Target, a PqqD family protein from a Xanthomonadales bacterium: MAIGEVNQGGCFELLPGVVWQPLDDGVMLLDTAKGQYFELNPSGSRMFELLLRESSVAAVAERLLIEFDTDLAQLRPDLDALIEELEQAALIRPVRPAESRS

Starting design, a 78-residue minibinder: SKEEEEVEEIIKKLPDDVKEIYKELELTEAEWKILYNVVKNSKSIKKISKALMILAEFKLEDDDFEKFKEEVKELKNQ

Modelled complex:
């Protein structure tokens, strides 16, 4: 994600102070507010990247089915578990729909 | 402390441009804890360097970070 761009397509966003970059074989996440460090393996890193880019969890799953030799019954629980893990660690949160005003 | 010595020993092994970044960053206690955890969890110079570069990019405004990187490149080419 480029600096200065609004994340308009992702179904999840990073909490403040959480930063990340790809590794050769995964993703490194830093929580600069809590002083915590996380690594994601290749499959987890791809799930994480797609959560920030795709408009829904269903779209993330669809992209992952194209990229991995697996089926939805195996994939979806893994994706849901990662989302729960990242949310419980306070690294991501769901993107709120645009609020209707007035 | 042993933790500080362990981190400093690894810092000495980093590429010179990364060491300069470390010297210039004023790490908060939380940010230093990140660095220590990366050192403890990984013995990879690449991962430790990556963590420092991420912290530098986060702590510096985008324009300042890019100017800093260009200044380091110029010093290396002299």

The site lies mainly on the target's strands, where V19, L23, M28, L30 and Y37 offer nonpolar surface alongside polar Q21 and acidic E39. Target loops add D24 and T32, and the binder meets the site with its third and fourth helices. Every structure and binding outcome described here is computed rather than measured.

The first variant combines K47->E and L55->N in helix 4. Binder K47 lies against target M28 and forms a salt bridge with target E39, while L55 rests on target L30. Against the target, the pair makes for a far worse predicted binder. No reliable pose emerges. Charge repulsion and the loss of a nonpolar contact are both plausible causes.

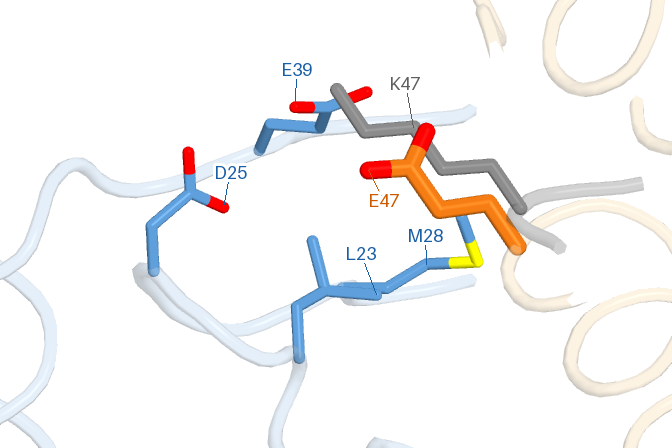
K47->E overlaid on the earlier design's pose, with the old side chain gray, the new one orange and target L23, D25, M28 and E39 blue. Here and below, any dashes link polar atoms that lie close in one sampled model; the text counts only contacts that most of the models share.

K47->R changes the same lysine, and F58->L replaces a ring that touches target G17, V19 and T32. Carrying both, the binder is predicted to bind like the running best. R47 keeps the salt bridge and adds another to target D25, whereas L58 only grazes target V19 and T32. A gain may offset a loss, or neither may matter much.

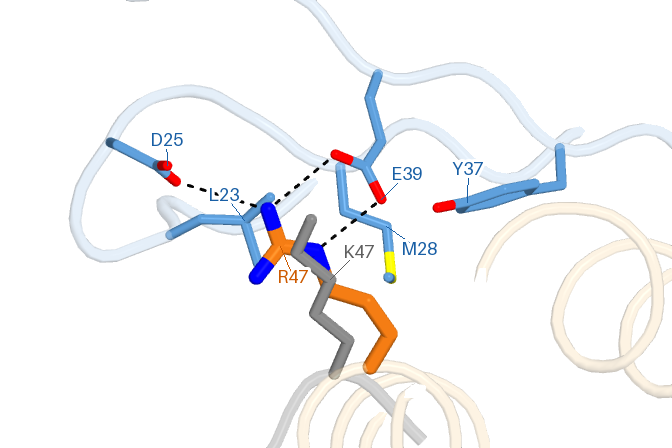
K47->R with target L23, D25, M28 and E39.

I34->Q and E57->Q alter both helices. Binder I34 sits against target L30, T32, G35 and Q36, and E57 hydrogen-bonds to target Q21. With these installed, the binder is expected to prove far inferior. It cannot be placed with confidence, perhaps because glutamine suits the isoleucine's snug position poorly, although the two edits are not separated.

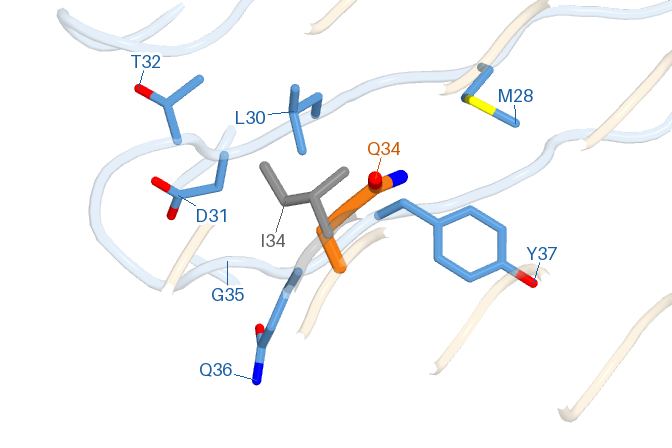
I34->Q with target L30, T32, G35 and Q36.

K46->F and K47->N replace the lysines that pair with target D24 and E39, respectively. Together they make for a worse predicted binder. F46 scarcely reaches target D24, while N47 touches target M28 and hydrogen-bonds to target E39. Giving up both positive charges beside these acidic residues is a likely cost.

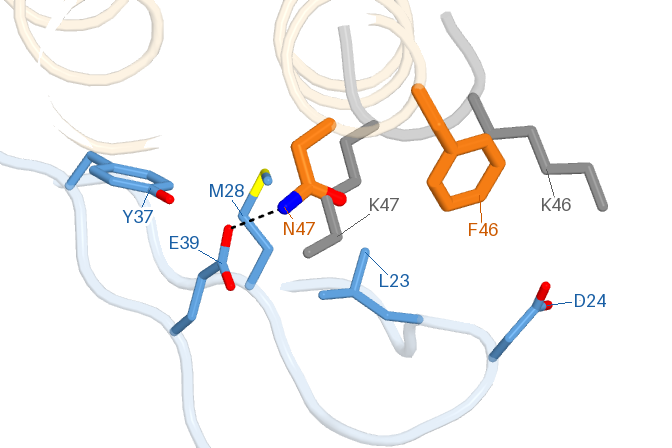
K46->F and K47->N with target D24, M28 and E39.

F58->Y adds a hydroxyl to the helix 4 ring lying on target G17, V19 and T32. Carrying it, the binder is modelled to bind like the running best. Tyrosine loses the glycine contact but keeps the other two, suggesting that either ring serves here.

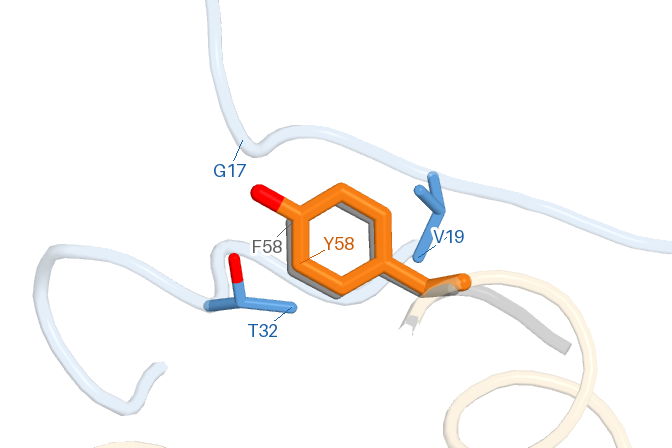
F58->Y with target G17, V19 and T32.

N41->L, E57->S, F58->L and D62->E come together. Binder N41 touches target Y37, E57 bonds to target Q21, F58 covers the patch around target V19, and D62 has no stable partner on the target. With all four installed, the binder is predicted to be about equivalent. L41 and L58 retain target Y37 and V19, respectively, while S57 and E62 make no lasting contact. The hydrogen bond to target Q21 appears dispensable in this combination.

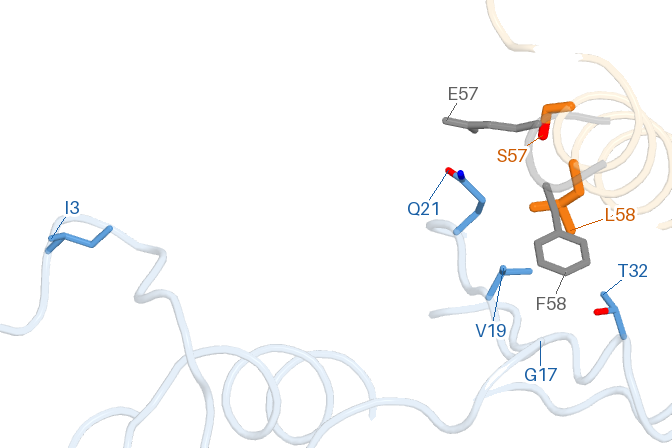
F58->L and E57->S with target V19, Q21 and T32.

K47->S shortens the lysine paired with target E39, and A51->V enlarges an alanine that just brushes target M28 and L30. These edits make for essentially unchanged predicted binding. S47 hydrogen-bonds to target E39, and V51 settles against both nonpolar residues. The closer packing may compensate for the missing salt bridge.

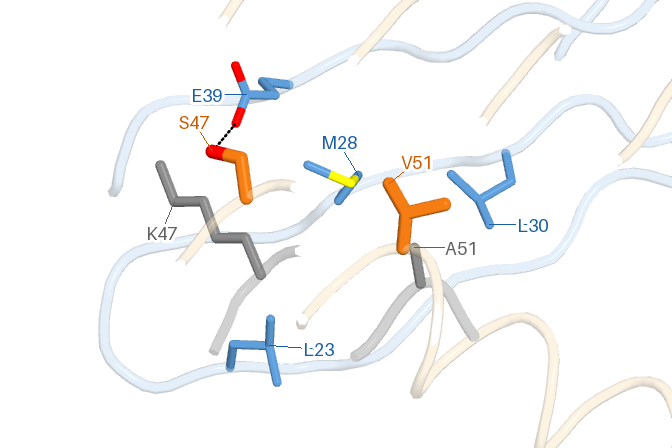
K47->S and A51->V with target M28, L30 and E39.

I34->K puts a charge where helix 3 meets target L30, T32, G35 and Q36. Carrying this edit alone, the binder is predicted to bind far worse than the running best. No dependable pose is found. The likely reason is that lysine would have to shed water to occupy a place suited to a compact hydrocarbon.

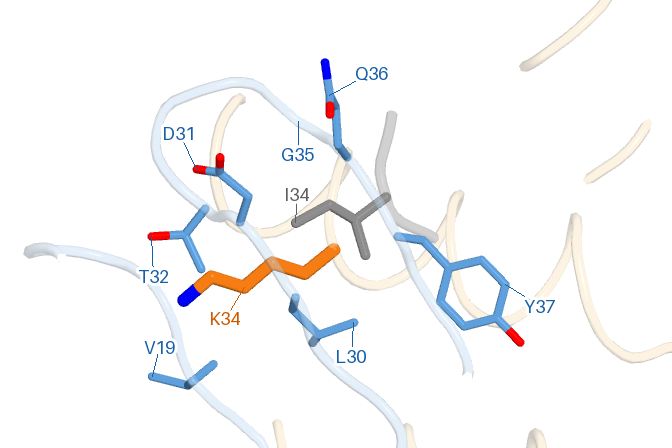
I34->K overlaid on the earlier design's pose, with target L30, T32, G35 and Q36.

K50->M replaces a helix 4 lysine that leans on target L23. With it installed, the binder is expected to prove about equivalent. M50 lies on target M28 instead, and binder N41 stops packing against target Y37. Trading one nonpolar partner for another seems to bring no net benefit.

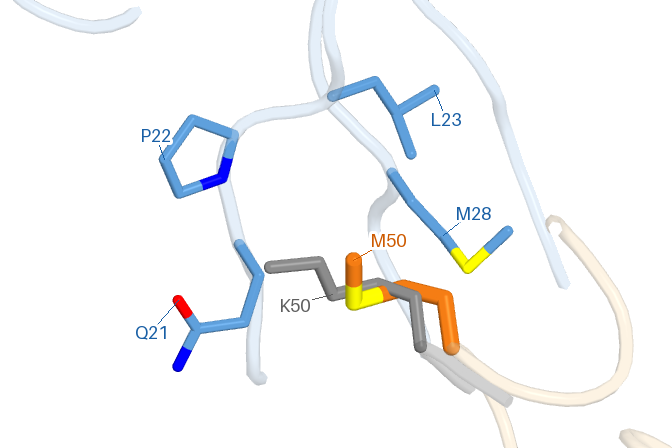
K50->M with target L23 and M28.

K50->N gives that same neighbour of target L23 a short, neutral amide. Against the target, it makes for a better predicted binder and becomes the running best. N50 still touches target L23, while binder N41 loses its packing on target Y37 but has a hydrogen bond to it. The contacts do not explain the gain, nor does charge removal alone, since methionine is also neutral.

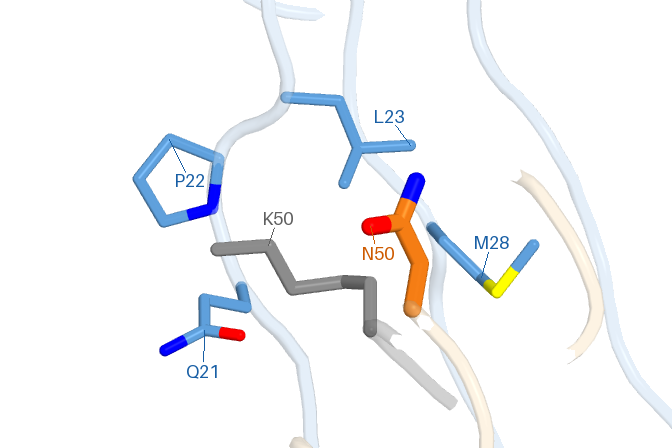
K50->N with target L23 and M28.

On this new background, I34->N replaces the isoleucine nestled against target L30, T32, G35 and Q36. Carrying it, the binder is computed to bind far worse than the running best. N34 still touches target L30 and G35 and hydrogen-bonds to the backbone of target D31, G35 and Q36. Those bonds apparently cannot repay the loss of nonpolar packing, which fits the glutamine and lysine variants too.

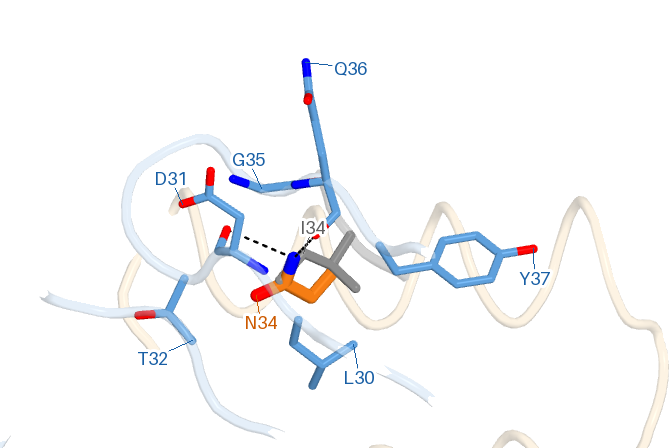
I34->N with target L30, D31, G35 and Q36.

E31->Q, N41->Q, N50->E and F58->M span the interface. Beforehand, binder E31 touches target T32, N41 bonds to target Y37, N50 meets target L23, and F58 lies on target V19 and T32. With these installed, the binder is predicted to prove far inferior. Its placement is uncertain, so contacts offer no explanation and no single edit can be blamed.

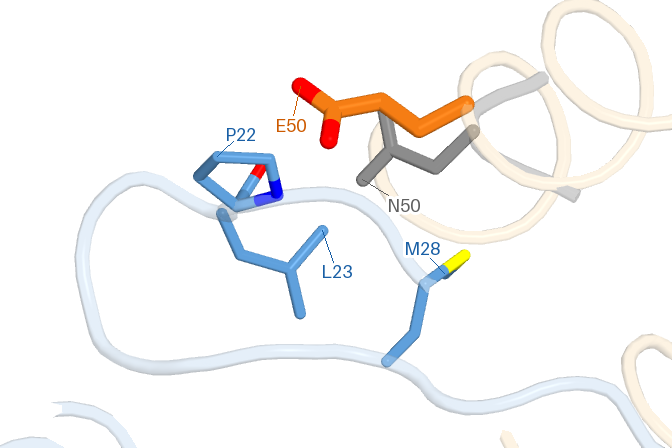
N50->E with target P22, L23 and M28.

A51->L enlarges the alanine near target M28 and L30, while F58->L removes the ring over target V19 and T32. The pair makes for a far worse predicted binder. L51 reaches target L30 and L58 keeps target V19, but binder N50 loses target L23 and binder I54 loses target M28. Because L58 is tolerated in other combinations, crowding by L51 is the likelier cause, though it is not tested alone.

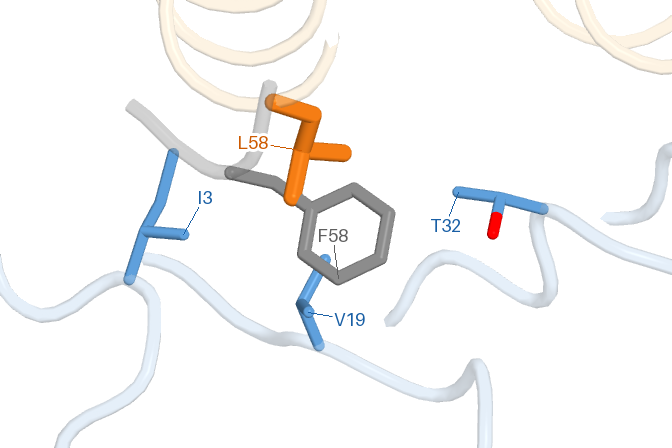
F58->L with target I3, V19 and T32.

K47->Q, I54->V, L55->Y and F58->Y all fall in helix 4. Binder K47 pairs with target E39, and I54 spans target V19, W20, Q21, M28 and L30. Binder L55 touches target L30, and F58 touches target V19 and T32. Carrying all four, the binder is predicted to bind far worse than the running best. No convincing pose results. Since Y58 alone is tolerated, the other edits are more suspect, possibly through a disturbed fit around target L30.

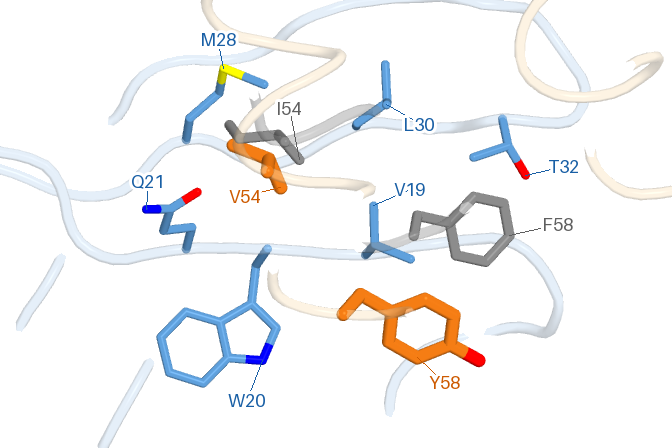
I54->V and F58->Y with target V19, M28, L30 and T32.

K46->I replaces a lysine that, in the running best, only skims target D24. With it installed, the binder is expected to prove about equivalent. I46 makes no persistent target contact, suggesting that this position contributes little here.

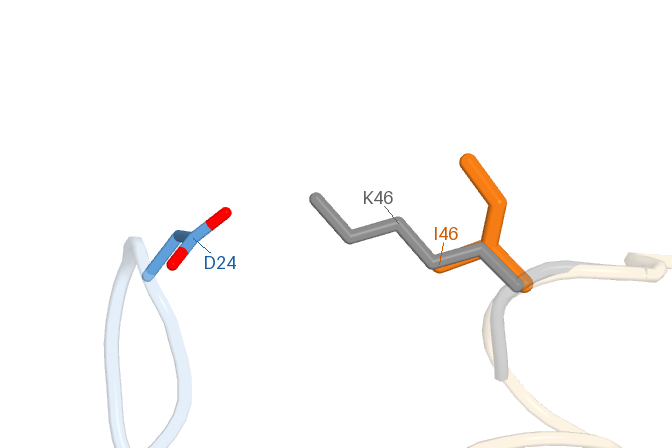
K46->I with target D24.

I54->T puts a smaller, polar residue in place of the isoleucine covering target V19, W20, Q21, M28 and L30. Against the target, it makes for a worse predicted binder. T54 keeps only target V19 and L30. Binder N37 and N50 also lose their packing on target Y37 and L23, and the bond from E57 to target Q21 disappears. The isoleucine's bulk probably helps seat the wider interface.

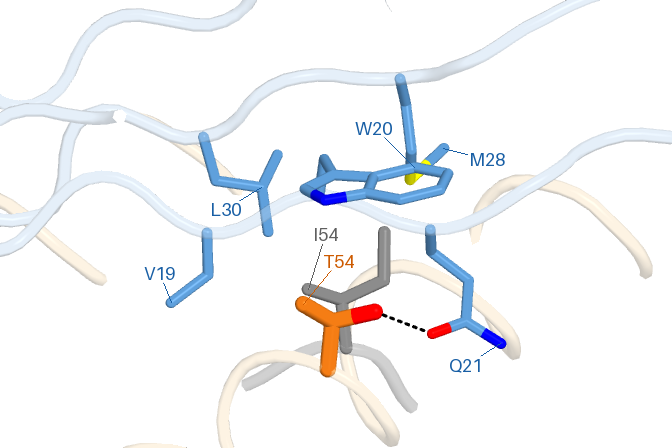
I54->T with target V19, W20, Q21, M28 and L30.

V38->I and N41->D change two helix 3 residues at target Y37, which the valine touches and the asparagine hydrogen-bonds. Carrying both, the binder is predicted to bind better than the running best and replaces it. I38 stays on the ring, D41 both bonds to and packs against it, and binder A51 now rests on target L30. Extra nonpolar bulk and a stronger hydrogen-bond acceptor may each help, but their shares are unknown.

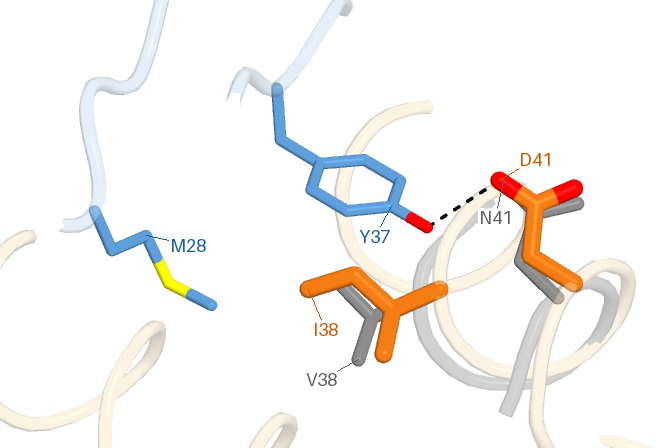
V38->I and N41->D with target M28 and Y37.

D17->P, F58->Y, D62->K and K67->E are made together. Only F58, on target V19 and T32, has steady target contacts; D17 lies in binder helix 2, and D62 and K67 in helix 5. With these installed, the binder is expected to prove superior, and all four are kept. Y58 has the same partners as before, and the other three remain without stable contacts. The contacts leave the gain unexplained, though an effect on the binder's own fold or charge distribution is possible.

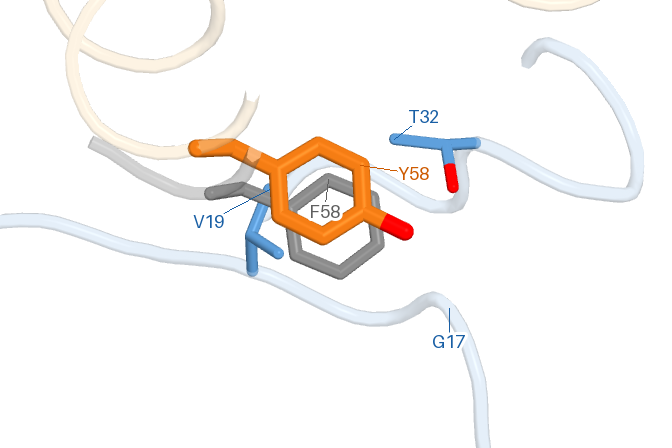
F58->Y with target G17, V19 and T32.

The best design overall carries D17->P, V38->I, N41->D, K50->N, F58->Y, D62->K and K67->E. It is predicted to bind far better than the starting design, with a confidently modelled interface.

Final sequence: SKEEEEVEEIIKKLPDPVKEIYKELELTEAEWKILYNIVKDSKSIKKISNALMILAEYKLEKDDFEEFKEEVKELKNQ

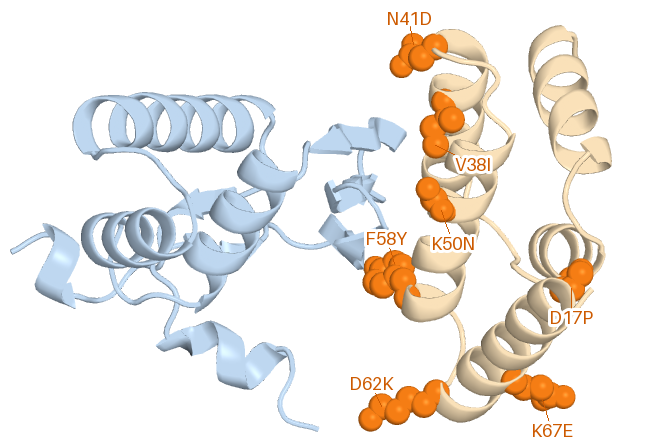
The final complex, with the target pale blue, the binder pale orange and side chains that differ from the start as orange spheres.

For this target, the predictions favor a nonpolar core built on binder I34 and I54, with A51 and L55 joining them around target L30. Position 51 appears best kept small, since valine is tolerated in one combination while leucine accompanies a large loss. At target Y37, they favor nonpolar I38 together with the hydrogen-bond acceptor D41, and beside target L23 they prefer asparagine at binder position 50 to lysine or methionine. Binder position 58 accepts either phenylalanine or tyrosine over target V19 and T32. A positive residue at binder position 47 suits target E39, although serine serves when paired with V51.

The predictions argue most directly against polar or charged residues at binder position 34 and a smaller, polar residue at 54. Combined edits also caution, less conclusively, against an acid at 47 or 50, replacing L55, and removing the lysines at 46 and 47 together.